Designing a nanobody against primosomal replication protein N

A proline, followed by an alanine and a glycine, marks a loop in the binding site on primosomal replication protein N from Betaproteobacteria. Around it lie hydrophobic strand residues, an aspartate and several basic side chains.

Target sequence: MNKLVLQAEVVQIEPLRYTPAGIPLLSVVLRHVSEQVEAGMKRKVECEVNAVILGDLAKKNIPQGLEIGSHIQASGFLAKRSLKSTQLVMHINNIDHISD

Starting nanobody: EVQLVESGGRLVRTGGSLRLSCAASGRTDSISSVGWFRQAPGKEREVVAAILFVIGMTWHADFVKGRFTISRDNAKNTVYLQMNSLKPEDTAVYYCAASEEEYDSSSLVYWGQGTQVTVSS

Here is the predicted structure of the unmutated complex.
């Protein structure tokens, strides 16, 4: 199982591009803020996650509503940037917009 | 250095099938993605299908979905393009391209010399 669900604000979104192999690609940065309990202690958690949307989802009208400042629930998985990289990227395969 | 050699292109009739091969040699252990592209005379090069090695994802352009299938034989360092239900519009030089990155646009791309596919009426 490799599944990540993240509620976040979109803080960066790049124009549609193509990967070196030619796949449509949107790159976004997601900012997450929450309060978590770890080892019996409450702690405030803030992080930014580099994420990508590949293929048909990148070309669909999801970008029609996806913009900087959007509040979303992103679902997907983590993978390496390349076979030899230790850096991780979130691959988004589903987006739900969060209502205020 | 990575060298790519495409093969398998030839003349086929409409409705026929063909399998293209993209054989990689050299420092192939760092290749993270391969794409098939095509270019018809007077047209821009366009992506046909791609495979991302890290996540094991295949992707096909809409105009070939259901007809073409990209696949990989890791043991032979070879990526294939199975082409079924061929149409005259599929006539082009087909190229494979490989990259050490899956989505970094600044990464180096290695290209093959191409293989001609011609689909007759």
């Amino acid at each position: 199982m490799n599944k990540l669900v993240l509620q976040a604000e979109v803080v960066q979104i790049e124009p549609l591009r193509y990967t070196p192999a030619g796949i449509p690609l949107l790159s976004v940065v997601l900012r997450h803020v929450s309060e978590q309990v770890e080892a019996g202690m409450k702690r405030k958690v803030e992080c930014e996650v580099n994420a990508v949307i590949l293929g048909d989802l990148a070309k669909k009208n999801i970008p029609q509503g996806l913009e900087i400042g959007s509040h979303i629930q992103a679902s997907g998985f983590l993978a390496k940037r390349s076979l030899k990289s230790t850096q991780l990227v979130m691959h988004i395969n589903n987006i739900d917009h969060i209502s205020d | 250095e990575v060298q790519l050699v495409e093969s398998g292109g030839r003349l086929v009739r409409t409705g026929g099938s063909l399998r293209l091969s993209c054989a990689a040699s050299g420092r192939t252990d760092s290749i993270s993605s391969v794409g098939w592209f095509r270019q018809a005379p007077g047209k821009e090069r366009e992506v046909v299908a791609a495979i991302l090695f890290v996540i094991g994802m295949t992707w096909h352009a809409d105009f070939v979905k259901g007809r073409f299938t990209i696949s990989r034989d890791n043991a032979k360092n070879t990526v294939y393009l199975q082409m079924n239900s061929l149409k005259p519009e599929d006539t082009a030089v087909y190229y494979c391209a490989a990259s050490e990155e899956e989505y970094d646009s600044s990464s180096l791309v290695y290209w093959g010399q191409g293989t001609q596919v011609t689909v007759s009426s």

Every structure and every gain or loss in binding described here is a computed prediction, with no measurement behind it. Numbering runs sequentially along each chain and follows no antibody scheme. All changes are in the nanobody, and each design is compared with the baseline, the best design so far.

1. What follows from S to D at position 30 and V to I at position 34? The pair is predicted to be harmless but brings no gain, so the baseline stands. In CDR1, D30 keeps serine's contact with target K84 and adds a salt bridge, while I34, like valine, only grazes target A21. The bridge may be too exposed to water to count for much.

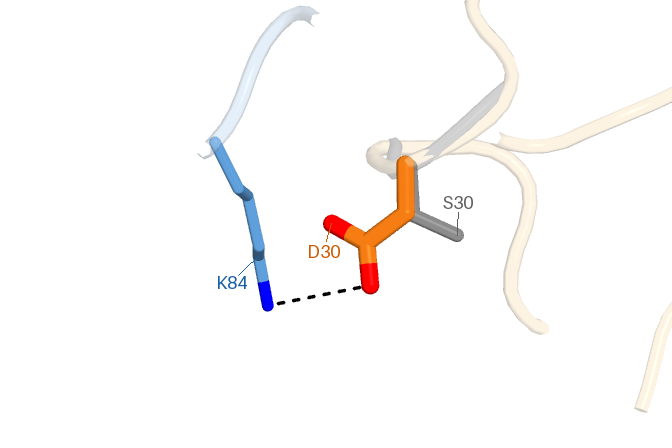
S to D at position 30 beside target K84, with the old side chain gray, the new one orange and the target blue. Only one of the repeated predictions is pictured each time, with dashes for its possible hydrogen bonds; the discussion ignores those that don't recur across predictions.

2. How does a design with L to F at position 52 and E to R at position 102 fare? It ranks far worse and cannot be placed reliably on the target. L52 in CDR2 rests against target I23, where a ring may not fit. E102 in CDR3 lies near target R81, which could repel an arginine. Either change could be responsible.

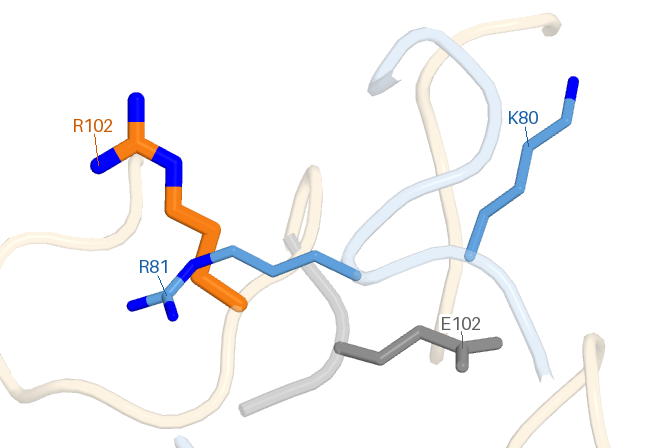
E to R at position 102, with target K80 and R81.

3. What about S to M at position 33 with I to N at position 55? These changes are predicted to be very harmful, leaving no dependable binding geometry. Asparagine would put a polar amide where I55 meets the rings of target F77 and H91, and methionine may crowd target A21, which S33 only brushes.

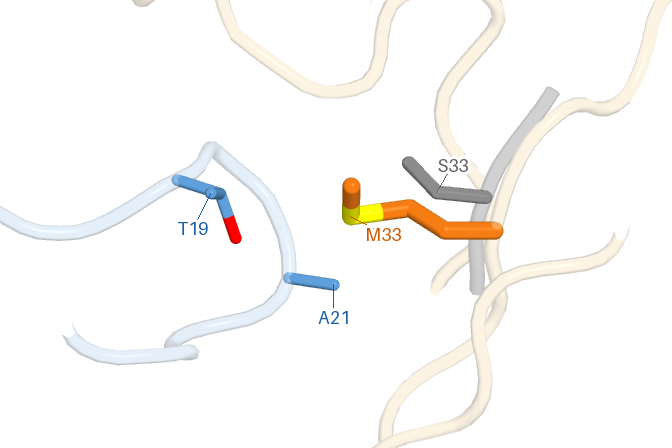
S to M at position 33, with target T19 and A21.

4. Where do I to R at position 31 and S to K at position 105 leave the design? It ranks about level, and neither change is kept. Position 31 stays at the fringe of target L83. K105 lies against target R17 in place of serine's hydrogen bond, and binder Y103 loses contact with target H91, with little apparent net cost.

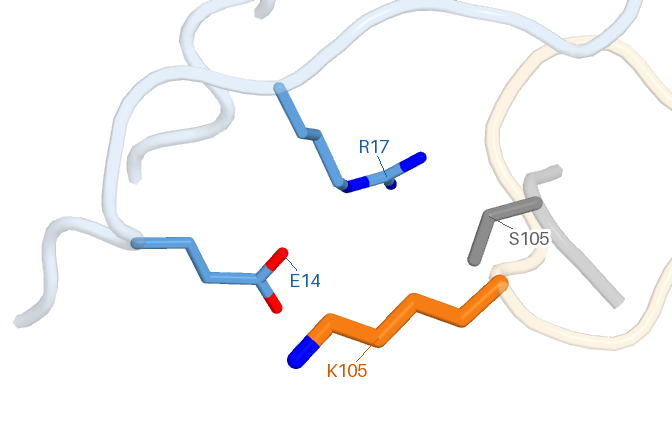
S to K at position 105, with target E14 and R17.

5. What is the effect of A to V at position 50 and S to M at position 107? The design ranks far worse, and its placement becomes uncertain. A50 in CDR2 nestles against target A21 and I23, so even valine may be too large. S107 in CDR3 hardly reaches target P20, though methionine there could share the blame.

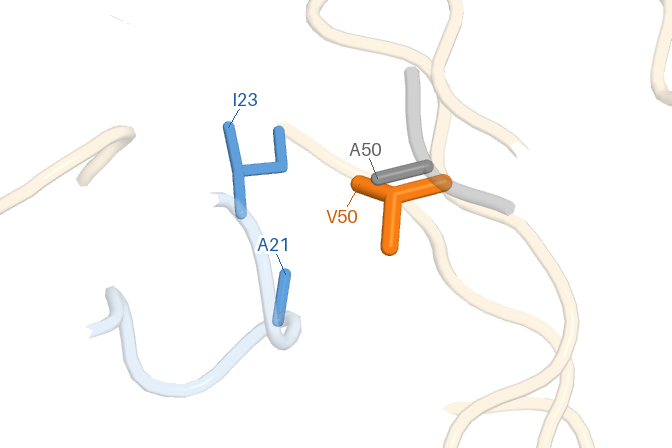
A to V at position 50, with target A21 and I23.

6. How do D to F at position 29 and Y to P at position 103 compare with the baseline? They rank much worse, with no trustworthy model of the complex. D29 is peripheral, near target L83, but Y103 presses on target R81, V89 and H91. Proline removes that ring and constrains the CDR3 backbone, making it the likelier cause.

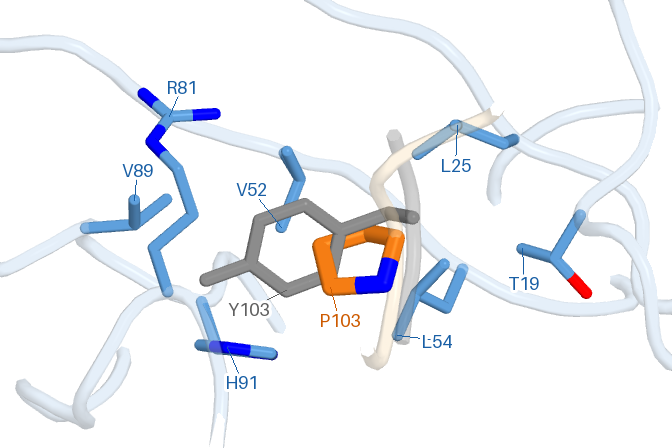
Y to P at position 103, with target residues including R81, V89 and H91.

7. What comes of G to M at position 35 and E to F at position 101? The combination is predicted to be very harmful, and no clear bound arrangement emerges. G35 skims target A21, and E101 skims target P20, R81 and S82. Such faint contacts explain little, although there may be no room for larger side chains.

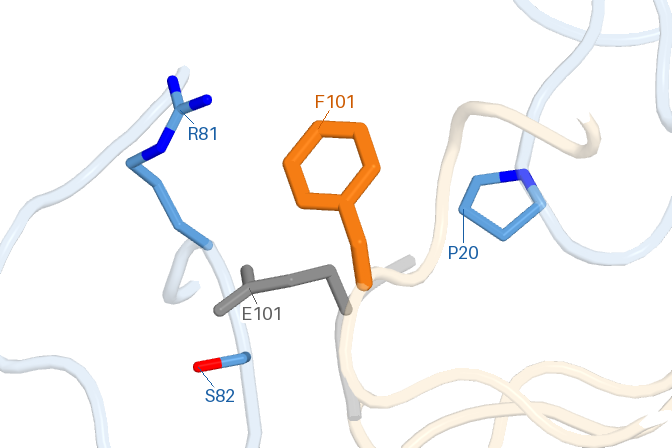
E to F at position 101, overlaid on the earlier design's pose, with target P20, R81 and S82.

8. What happens with E to M at position 102 and S to G at position 105? This design ranks better and becomes the baseline. M102 makes only glancing contacts, now extending to target K80 and S82, while G105 gives up the hydrogen bond to target R17. The contacts do not explain the gain; perhaps CDR3 settles more comfortably.

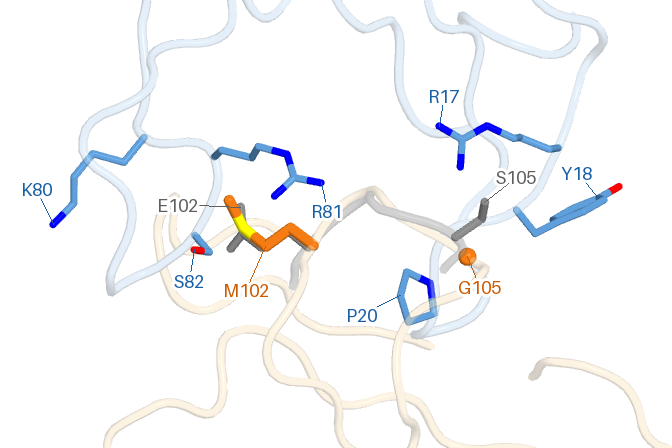
E to M at position 102 and S to G at position 105, with target residues including R17, P20 and R81.

9. How does the nanobody respond to I to S at position 55 and W to M at position 59? It ranks far worse, with no reliable fit. I55 covers target F77 and H91, while W59 lies across target I23 and P24 and hydrogen-bonds to target D56. Both changes shrink the hydrophobic surface of CDR2, and methionine cannot donate that bond.

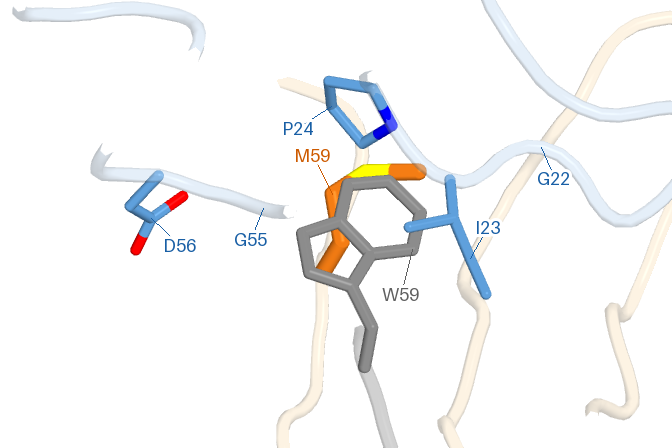
W to M at position 59, with target residues including I23, P24 and D56.

10. And G to I at position 35 with W to Y at position 59? Together they are predicted to be very harmful, leaving the complex poorly defined. Isoleucine adds bulk beside target A21, as methionine does in design 7, and tyrosine may not reproduce tryptophan's bond to target D56.

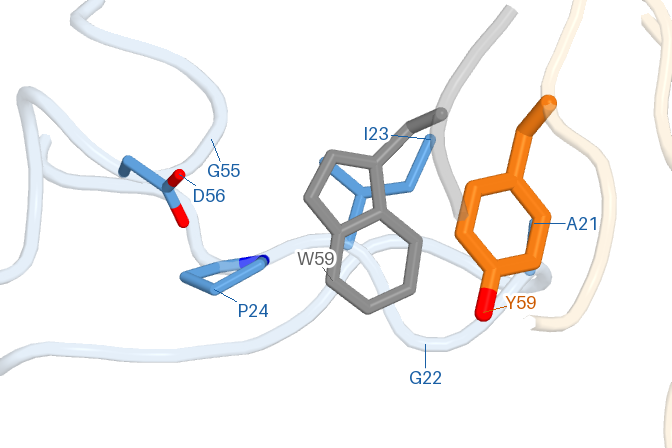
W to Y at position 59, with target residues including I23, G55 and D56.

11. What results from A to W at position 50 and D to L at position 104? The design ranks far worse and finds no convincing position on the target. Tryptophan probably overfills the space by target A21 and I23, consistent with design 5. Leucine also removes a negative charge near target R17 and R81, which may contribute.

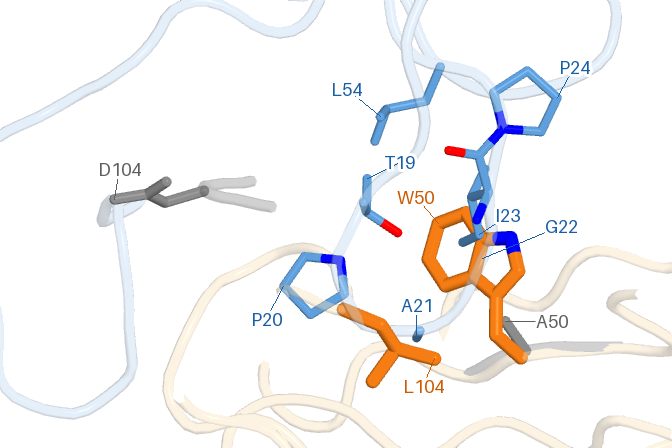
A to W at position 50 and D to L at position 104, overlaid on the earlier design's pose, with target T19 through P24 and L54.

12. Where do M to Q at position 102 and Y to L at position 103 place the design? It ranks better, and both changes carry forward. Q102 remains loosely engaged. L103 keeps the baseline's backbone hydrogen bond to target R17 and its contacts with target V52, R81 and H91, but exchanges target V89 for L54 and loses a hydrogen bond to H91. Leucine may suit this hydrophobic patch better, though its effect is not isolated.

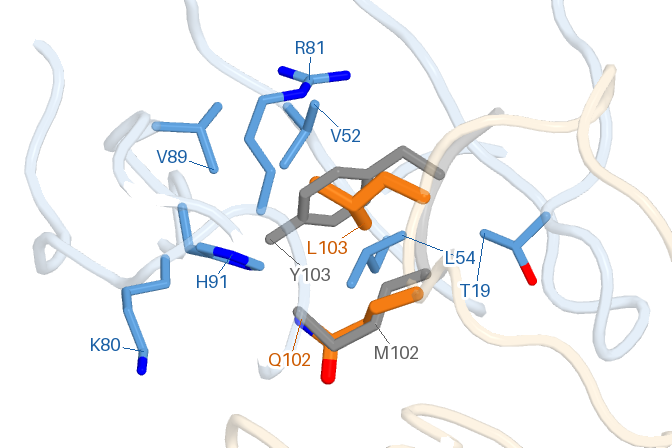
M to Q at position 102 and Y to L at position 103, with target residues including V52, L54 and H91.

13. What do S to E at position 32 and V to L at position 54 do? They are predicted to be harmless, without displacing the baseline. E32 retains the hydrogen bond to the backbone of target L83 and adds packing there, while binder L54 meets target K80, S82 and L83 as valine does. Small gains may be offset by lost contacts elsewhere with target K84 and R81.

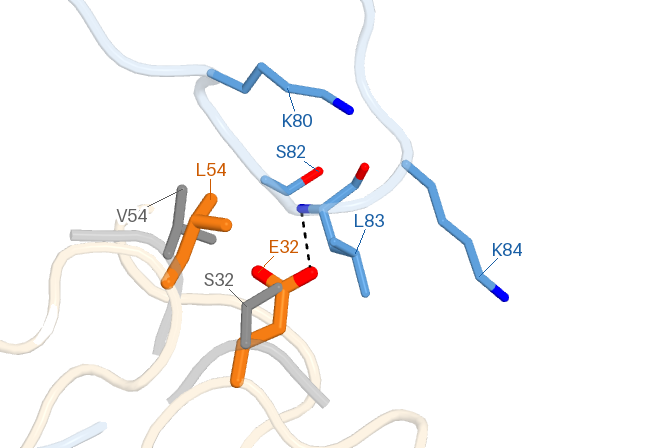
S to E at position 32 and V to L at position 54, with target K80, S82, L83 and K84.

14. How does V to W at position 34 fare alongside W to Y at position 59? The design ranks worse. W34 still only grazes target A21. Y59 lies on target I23, P24 and G55 but lacks the hydrogen bond to target D56, a plausible cause. Since this design still docks, the collapse of design 10 may owe more to position 35.

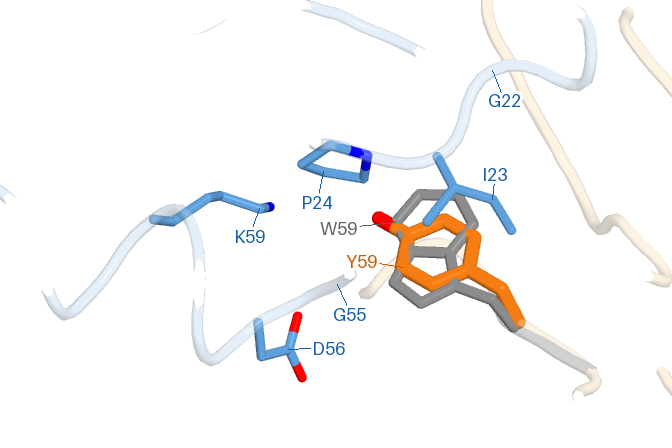
W to Y at position 59, with target residues including P24, D56 and K59.

15. What follows from I to M at position 31 and S to R at position 32? The pair is predicted to be very harmful. M31 drifts from target L83, and R32 touches that residue but loses serine's bond to its backbone and contact with target S82. Contacts with target K80 and K84 also vanish, suggesting that arginine is unwelcome beside this basic stretch.

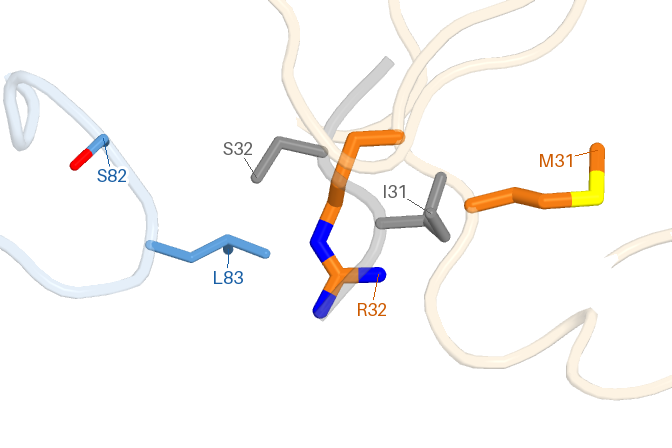
I to M at position 31 and S to R at position 32, with target S82 and L83.

16. What about Q to Y at position 102 with G to S at position 105? The design ranks better and takes over as the baseline. Where glutamine only skims the surface, Y102 sits against target S82 and H91 and hydrogen-bonds to H91 and the backbone of target K80. S105 adds a bond to the backbone of target Y18. These gains seem to outweigh lost CDR1 contacts with target S82 and K84.

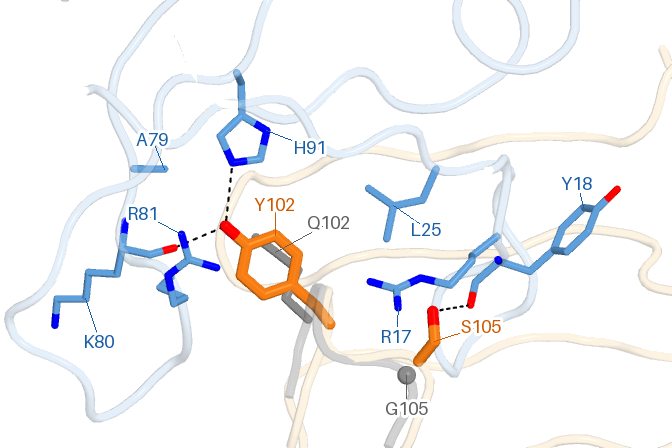
Q to Y at position 102 and G to S at position 105, with target residues including Y18, K80 and H91.

17. What is the effect of D to S at position 29 and Y to Q at position 102? It is predicted to be harmful. Position 29 remains marginal, near target L83, whereas Q102 loses tyrosine's packing and hydrogen bonds, and binder S105 releases target Y18. Some contacts with target K80, L83 and K84 return, but the missing tyrosine probably matters more.

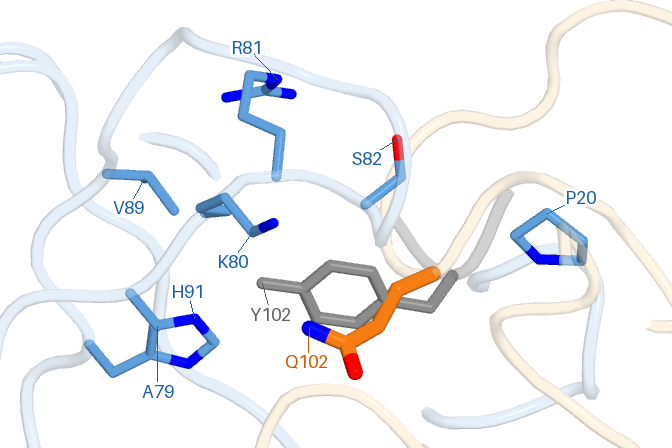
Y to Q at position 102, with target residues including K80, S82 and H91.

18. How do Y to H at position 102 and S to W at position 107 fare? They rank far worse. H102 shifts onto target R81, bonding to its backbone instead of target K80 and H91, and W107 finds no lasting partner. Binder W59 and S105 lose their hydrogen bonds, and binder V109 leaves target P20. Despite regained bonds to target L83 and R17, the interface appears broadly disturbed, and either change could be the cause.

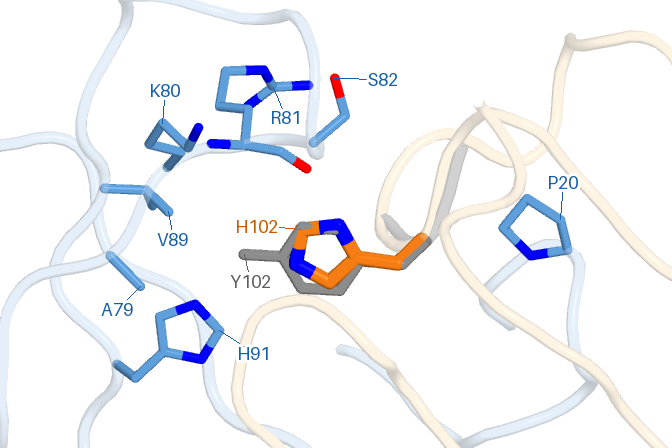
Y to H at position 102, with target residues including K80, R81 and H91.

The best design overall is design 16, which ranks far better than the start and has a confidently predicted interface. Its net changes are E to Y at position 102 and Y to L at position 103, since position 105 returns to serine.

Final nanobody: EVQLVESGGRLVRTGGSLRLSCAASGRTDSISSVGWFRQAPGKEREVVAAILFVIGMTWHADFVKGRFTISRDNAKNTVYLQMNSLKPEDTAVYYCAASEEYLDSSSLVYWGQGTQVTVSS

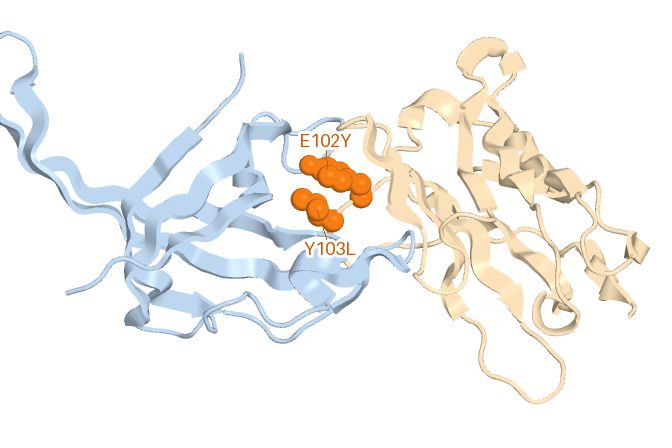
The final complex, with the target pale blue, the nanobody pale orange and side chains that differ from the start as orange spheres.

The predictions favor a binder that fits closely around target P20 to I23, using F37, V47, A50, L52, S99 and V109. In CDR2, they favor hydrophobic I55 against target F77 and H91, and tryptophan at position 59, which combines packing with a hydrogen bond to target D56. Framework K65 forms a salt bridge with the same aspartate. In CDR3, the preferred combination is tyrosine at 102 for target H91 and the K80 backbone, leucine at 103 for target V52 and L54, and serine at 105 for the target's Y18 backbone.

Because the changes come in pairs, the cautions are inferences. The predictions argue against added bulk at binder positions 33, 35, 50 and 52, polar residues at 55, replacement of W59, proline at 103, and arginine at 32 or 102, where the binder faces the target's basic stretch from K80 to K84.